The starting design was an 89-residue helical minibinder directed at an Imm40 family immunity protein from Bacillaceae.

Target: MSGTIQLPTIIRNSAISLEELGIKEVAWKWEDAQAVIQFLKQNDLAILGGDVYRVEHNQKEPTYDSWYIDRKSGMAWSDYVDECQKITMSYINNYYLKNGANYCYSLVYAKKALIKKIKPS

Starting design: LSKKIELVENLINALENTDFEDMDELLEYYQEAMRAIREFMREVKKSGASKSVLEKLFLLKQKIYSILEEKAERLEEEEEEEEEEEEEQ

Modelled complex:
Amino acid sequence: MSGTIQLPTIIRNSAISLEELGIKEVAWKWEDAQAVIQFLKQNDLAILGGDVYRVEHNQKEPTYDSWYIDRKSGMAWSDYVDECQKITMSYINNYYLKNGANYCYSLVYAKKALIKKIKPS
Amino acid sequence: LSKKIELVENLINALENTDFEDMDELLEYYQEAMRAIREFMREVKKSGASKSVLEKLFLLKQKIYSILEEKAERLEEEEEEEEEEEEEQ
Repeated sequence: MSGTIQLPTIIRNSAISLEELGIKEVAWKWEDAQAVIQFLKQNDLAILGGDVYRVEHNQKEPTYDSWYIDRKSGMAWSDYVDECQKITMSYINNYYLKNGANYCYSLVYAKKALIKKIKPS
Repeated sequence: LSKKIELVENLINALENTDFEDMDELLEYYQEAMRAIREFMREVKKSGASKSVLEKLFLLKQKIYSILEEKAERLEEEEEEEEEEEEEQ
């Protein structure tokens, strides 16, 4: 559900294509992912999870490592967005510290407007 | 193996063939399918099992992402139509 908002040019320009793997999503290196995660939170977008890919010498392959954040029934959207951002940031930082720089991370995200009608105040 | 793959495929079929009323319902189905896949992938990775099984599960995961995107776009279109109707009153 990643195509419902335009990413700023800086974020798009840092994205790594996964097209050679048959995947239409993009991914980001550790150092670039932090800006993406902040942008998503600032726009009230929940990060549902993501996948990790190895990037070495212009070659990409899935690691089959991933993370996820399930929304508990009745959880407020803003609390879910906040939890998703924190867990995602922690996961990517820990992955980088353990495994190094030759990886990139794809993100799956959703917006609140797709969940409930927003009443104008 | 084949029973777990069948479970995942059944959950994907449910996700694909359901007309969801809201994102809460869609996320519930999505999370169930993803839970089944990640539990199976964890099991396969720990056992050191065939890469081809991991590749199949990964492809099913990508299908789930595609279905999620499609269904979410449908819900967004319905929400926009409702908002336009309310504003024209």

Its second helix lay against target Leu48, Tyr68 and Trp77, with salt bridges to Asp65, Asp70 and Arg71. Its third ran from target Tyr64 across Asp51 toward the target's termini. All structures and binding outcomes here were computed, not measured. Each step mutated the binder's best version so far, the working design.

Met23Phe/Met41Ala/Lys61Tyr came first. Met23 grazed target Leu114, Met41 rested on target Tyr64, and Lys61 bonded to target Asp51 and Ser66. This form was predicted to perform far worse than the working design. Phe23 met Leu114 and Tyr61 held Ser66, but the binder shifted, probably because the Asp51 salt bridge and some Tyr64 packing were gone.

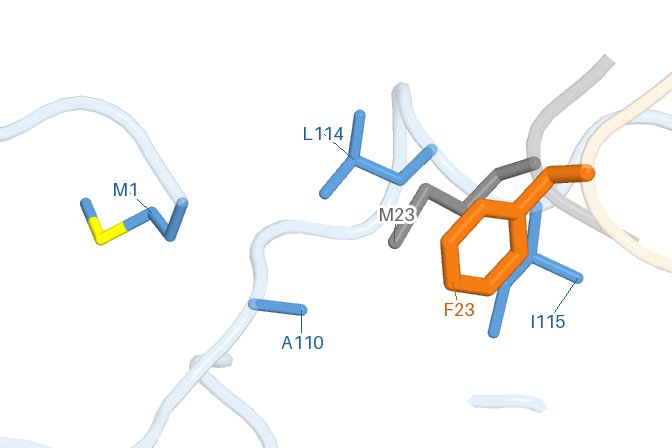
Met23Phe near target Ala110 and Leu114, with the old side chain gray, the new orange and target residues blue. The close-ups each come from a single predicted structure, whose polar contacts are dashed; some don't hold up in repeat predictions, and the text doesn't count them.

Glu55Tyr/Lys61Gln/Glu69Val changed Lys61 along with glutamates that brushed target Tyr64 and leaned on target Met1, respectively. The predicted binding outlook was strongly negative. Tyr55 reached the target backbone at Leu21, while Val69 loosened from Met1. Neutral Gln61 still hydrogen-bonded to Asp51, perhaps a poor substitute for a charge pair.

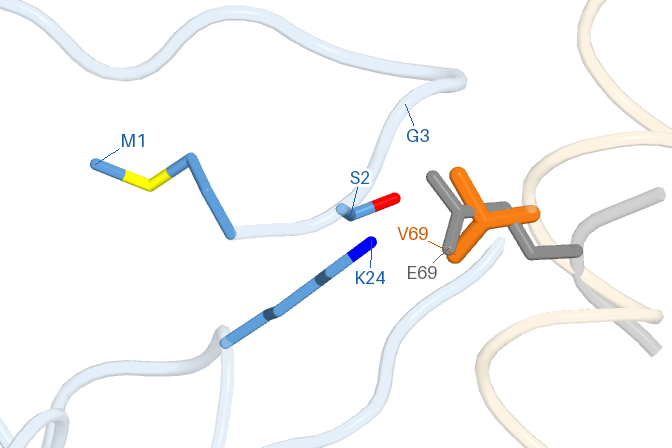
Glu69Val near target Met1 and Ser2.

In Glu55Val/Tyr65Ile/Glu79Leu, both glutamates were peripheral, whereas Tyr65 hydrogen-bonded to target Asp51 and covered Val108. Modelled binding trailed that of the working design. Val55 and Leu79 made little contact, and Ile65 kept only Val108, suggesting that the tyrosine's hydroxyl mattered.

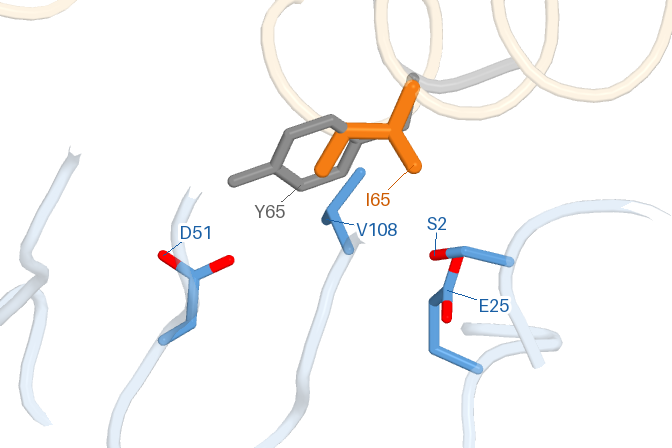
Tyr65Ile near target Asp51 and Val108.

Arg38Lys/Phe58Tyr/Glu76Ala altered three well-connected residues. Arg38 engaged target Tyr68 and Asp70, Phe58 nestled among target Ile23, Tyr53, Pro62 and Tyr64, and Glu76 paired with target Lys111. Predicted performance fell sharply. Tyr58 hydrogen-bonded to Tyr53 but left Pro62, and the salt bridges from positions 38 and 76 vanished, a plausible cost.

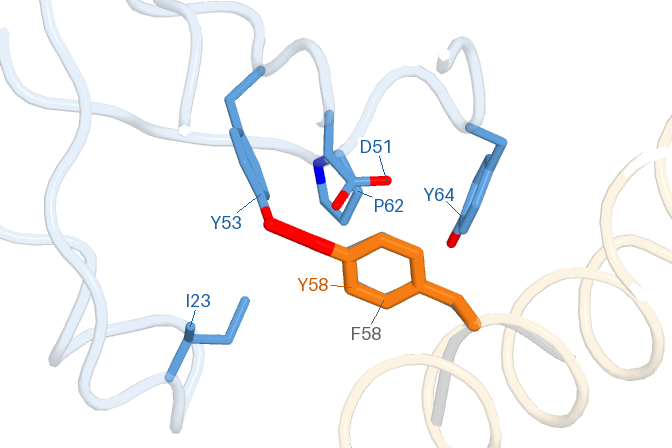
Phe58Tyr among target Ile23, Tyr53, Pro62 and Tyr64.

Lys45Arg/Lys61Val/Ala72Arg replaced the lysine holding target Tyr64 and Asp65, the lysine holding target Asp51, and an alanine without stable contacts. The computed outlook was very poor. No reliable placement of the binder emerged, so contacts could not explain the result.

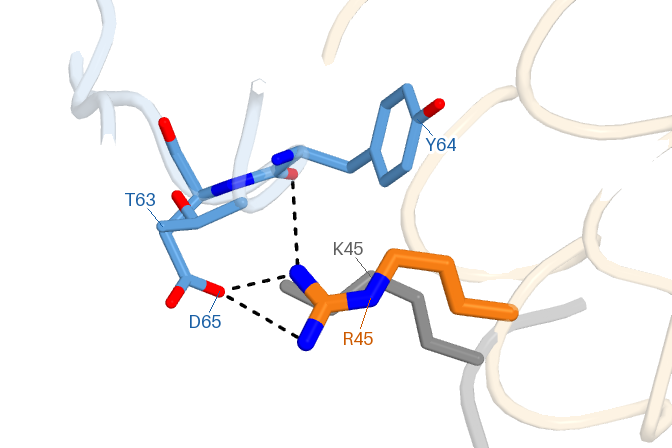
Lys45Arg near target Tyr64 and Asp65.

Lys45Tyr/Leu75Val revisited Lys45, together with a leucine that skimmed target Leu114. Predicted binding lagged far behind the working design. Val75 stayed marginal and Tyr45 found no lasting partner, so the likely cause was losing both the Asp65 salt bridge and the hydrogen bond to Tyr64's backbone.

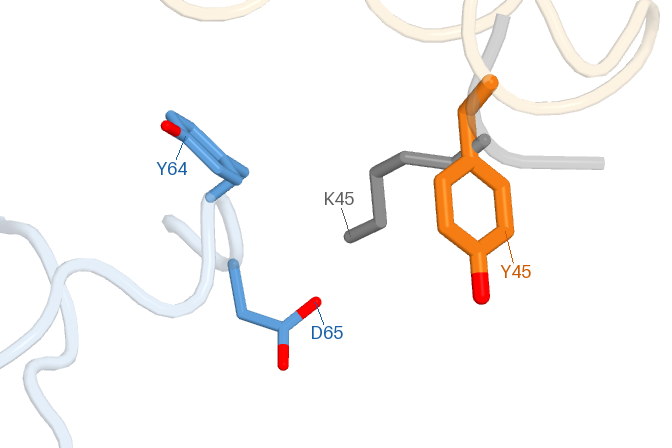
Lys45Tyr near target Tyr64 and Asp65.

Met23Glu/Gln31Tyr/Arg38His changed the marginal Met23, a glutamine bonded to the backbone of target Arg71, and the arginine paired with target Asp70. This form was expected to perform worse. Glu23 touched target Met1, Tyr31 bonded to target Tyr80 and His38 to target Ser66, apparently without making up for the lost backbone bond and salt bridge.

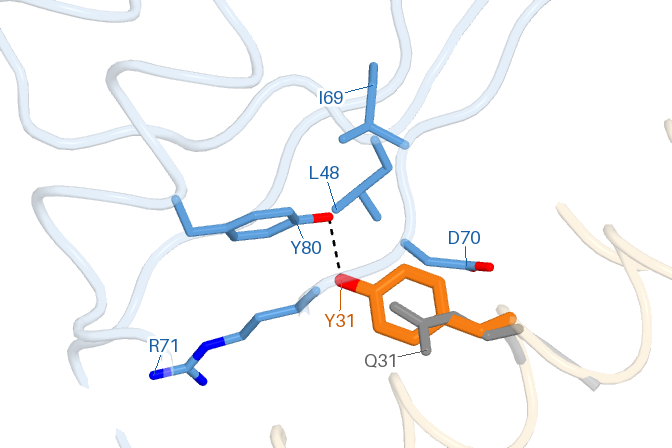
Gln31Tyr near target Leu48, Arg71 and Tyr80.

Tyr65Asn/Glu69Asp shortened the side chains contacting target Asp51 and Val108, and target Met1, respectively. The modelled outlook was negative. Both replacements only grazed these partners. Asparagine can donate a hydrogen bond, but probably lacked the tyrosine's reach.

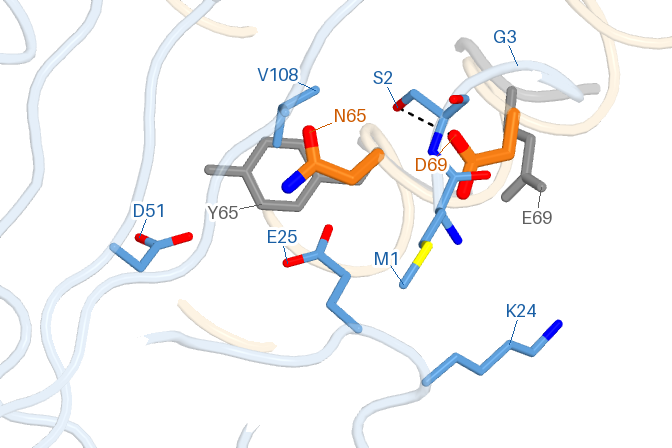
Tyr65Asn and Glu69Asp near target Asp51, Val108 and Met1.

Tyr30Leu/Glu76Arg/Glu82Asp removed a ring resting on target Leu48 and glutamates paired with target Lys111 and Lys117. Computed binding fell well short of the working design. The binder moved, Leu30 met target Tyr68 instead, and Arg76 and Asp82 lost steady contact. A positive charge may have been unwelcome beside these lysines.

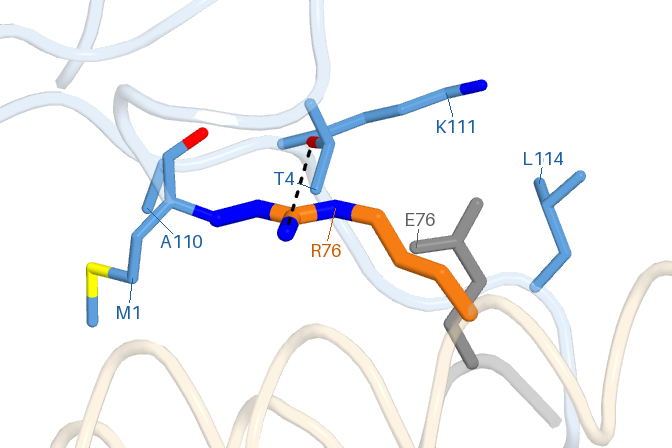
Glu76Arg near target Lys111 and Leu114.

Tyr65Ile/Ala72Tyr exchanged the tyrosine bonded to target Asp51 and enlarged the unengaged alanine. The variant was predicted to perform much worse. Tyr72 reached target Met1, Ala110 and the Lys111 backbone, but Ile65 again lacked the Asp51 bond. The contacts left unclear why this deficit exceeded that of the earlier Ile65 variant.

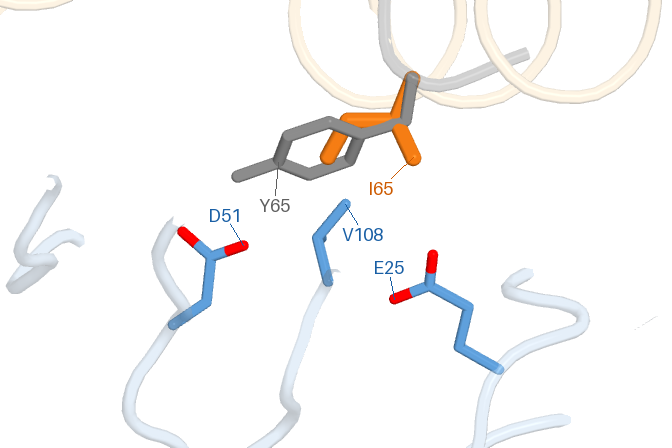
Tyr65Ile near target Glu25, Asp51 and Val108.

Gln31His/Lys61Arg/Glu76Ala altered the partners of target Arg71, Asp51 and Lys111, respectively. The predicted outlook was strongly unfavorable. The binder could not be positioned with confidence, leaving the cause unresolved.

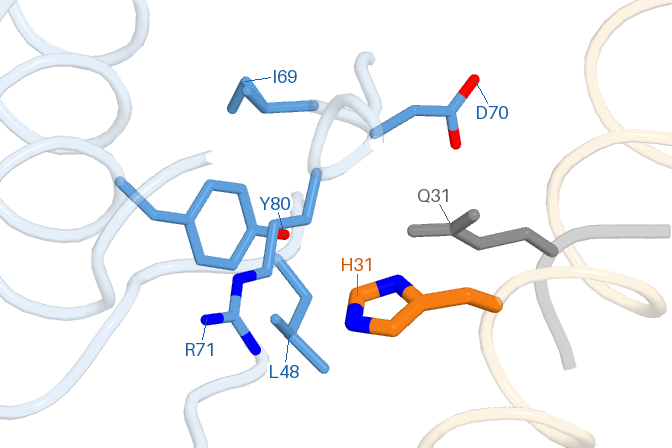
Gln31His near target Asp70 and Arg71.

Arg38Gln/Phe58Ser/Lys61Arg changed the partners of target Asp70 and Asp51 and the ring beside target Tyr53. Modelled binding was far weaker than that of the working design. Arg61 preserved the Asp51 salt bridge, though not the bond to target Ser66. Gln38 lost Asp70 and Ser58 retained only target Tyr64, so lost charge and packing probably both contributed.

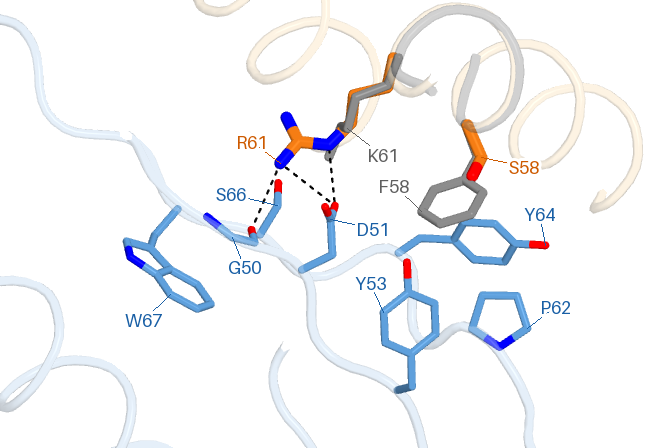
Phe58Ser and Lys61Arg near target Asp51, Tyr53 and Tyr64.

Ile64Leu/Ala72Gln changed two residues without steady target contacts. This form was predicted to perform better and became the working design. Leu64 remained off the interface, while Gln72 lay against target Ala110 and bonded to the Lys111 backbone. Binder Met34 and Lys61 also gained contact with target Tyr68. Glutamine's reach and amide plausibly helped, although neither mutation was tested alone.

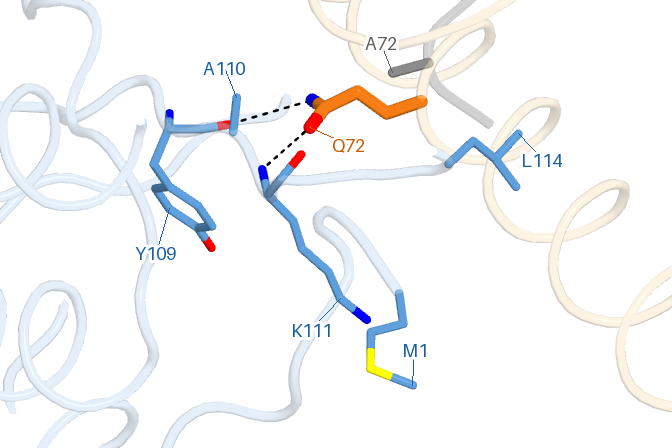
Ala72Gln near target Ala110 and Lys111.

Phe58Trp/Glu82Trp enlarged the ring beside target Tyr53 and replaced a glutamate that now only brushed target Lys117. The computed outlook was neutral, and neither mutation was kept. Trp82 met target Lys119, and Trp58 preserved most of the phenylalanine's contacts, suggesting room for a larger ring.

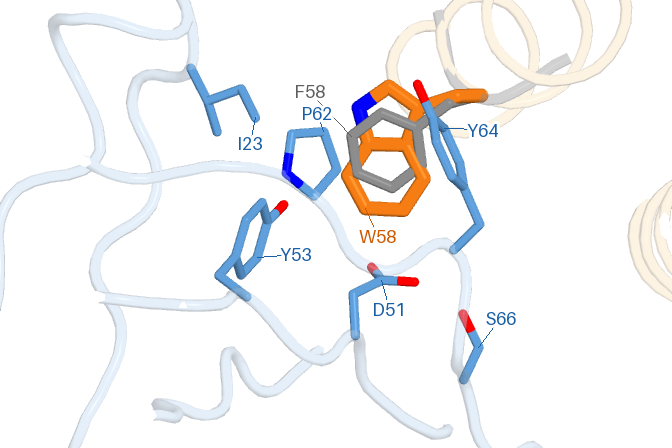
Phe58Trp among target Ile23, Tyr53, Pro62 and Tyr64.

Glu69Ser/Glu83Phe replaced one glutamate now loosely touching target Met1 and Ser2 and another with no stable partner. Predicted binding resembled that of the working design, which stayed unchanged. Ser69 skimmed the target's N-terminus and Phe83 its Ile115, probably too lightly to matter.

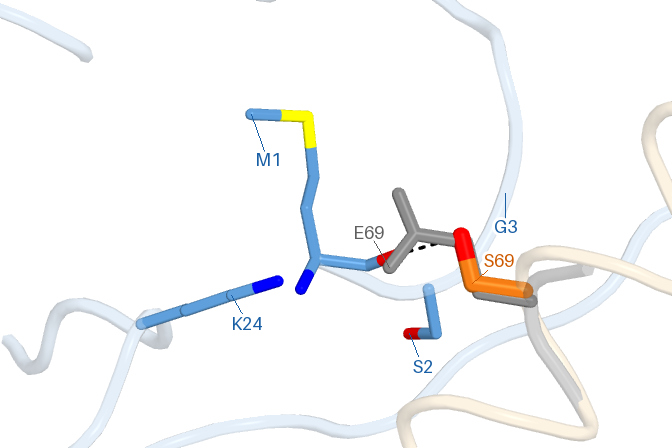
Glu69Ser near target Met1, Ser2 and Gly3.

Met23Thr/Glu69Ser/Glu78Leu changed a methionine now resting on target Trp77, the loosely held Glu69, and a glutamate grazing target Lys117. This form was predicted to perform better, and all three mutations were kept. On the target, Thr23 retained Trp77 and added Lys112 and a bond to the Ala113 backbone, Ser69 met Ser2, and Leu78 covered Ile115. Binder Glu79 also paired with target Lys111. Closer engagement of the target's C-terminal loop was the likely benefit.

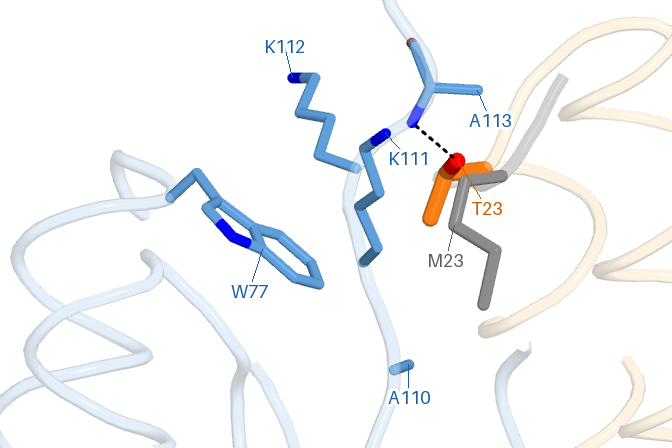
Met23Thr near target Trp77, Lys112 and Ala113.

The best design overall therefore carried Met23Thr/Ile64Leu/Glu69Ser/Ala72Gln/Glu78Leu, with a confidently modelled interface and better predicted binding than the start.

Final design: LSKKIELVENLINALENTDFEDTDELLEYYQEAMRAIREFMREVKKSGASKSVLEKLFLLKQKLYSILSEKQERLEELEEEEEEEEEEQ

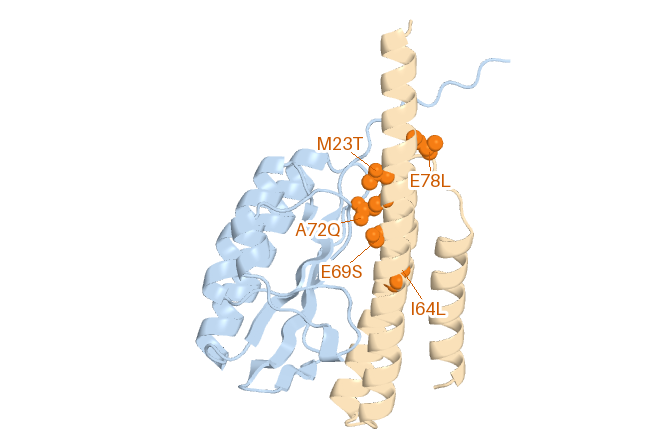
The final complex, with the target pale blue, the binder pale orange and the changed side chains as orange spheres.

Because mutations always came in groups, individual preferences remained inferences. The predictions favored a binder that met the target's aspartates with Arg38 at Asp70, Lys45 at Asp65, and Lys61 and Tyr65 at Asp51. Position 58 suited phenylalanine or tryptophan against target Ile23, Tyr53, Pro62 and Tyr64, while Tyr30 and Gln31 held target Leu48 and the Arg71 backbone. Along the target's C-terminal loop, the predictions favored neutral hydrogen-bonding side chains at binder positions 23 and 72, a hydrophobic one at 78, and glutamates near the lysines. They disfavored every variant that replaced Arg38, Lys45, Lys61, Tyr65 or Glu76, including those that conserved charge, whereas both gains came from changing residues that had little or no hold on the target.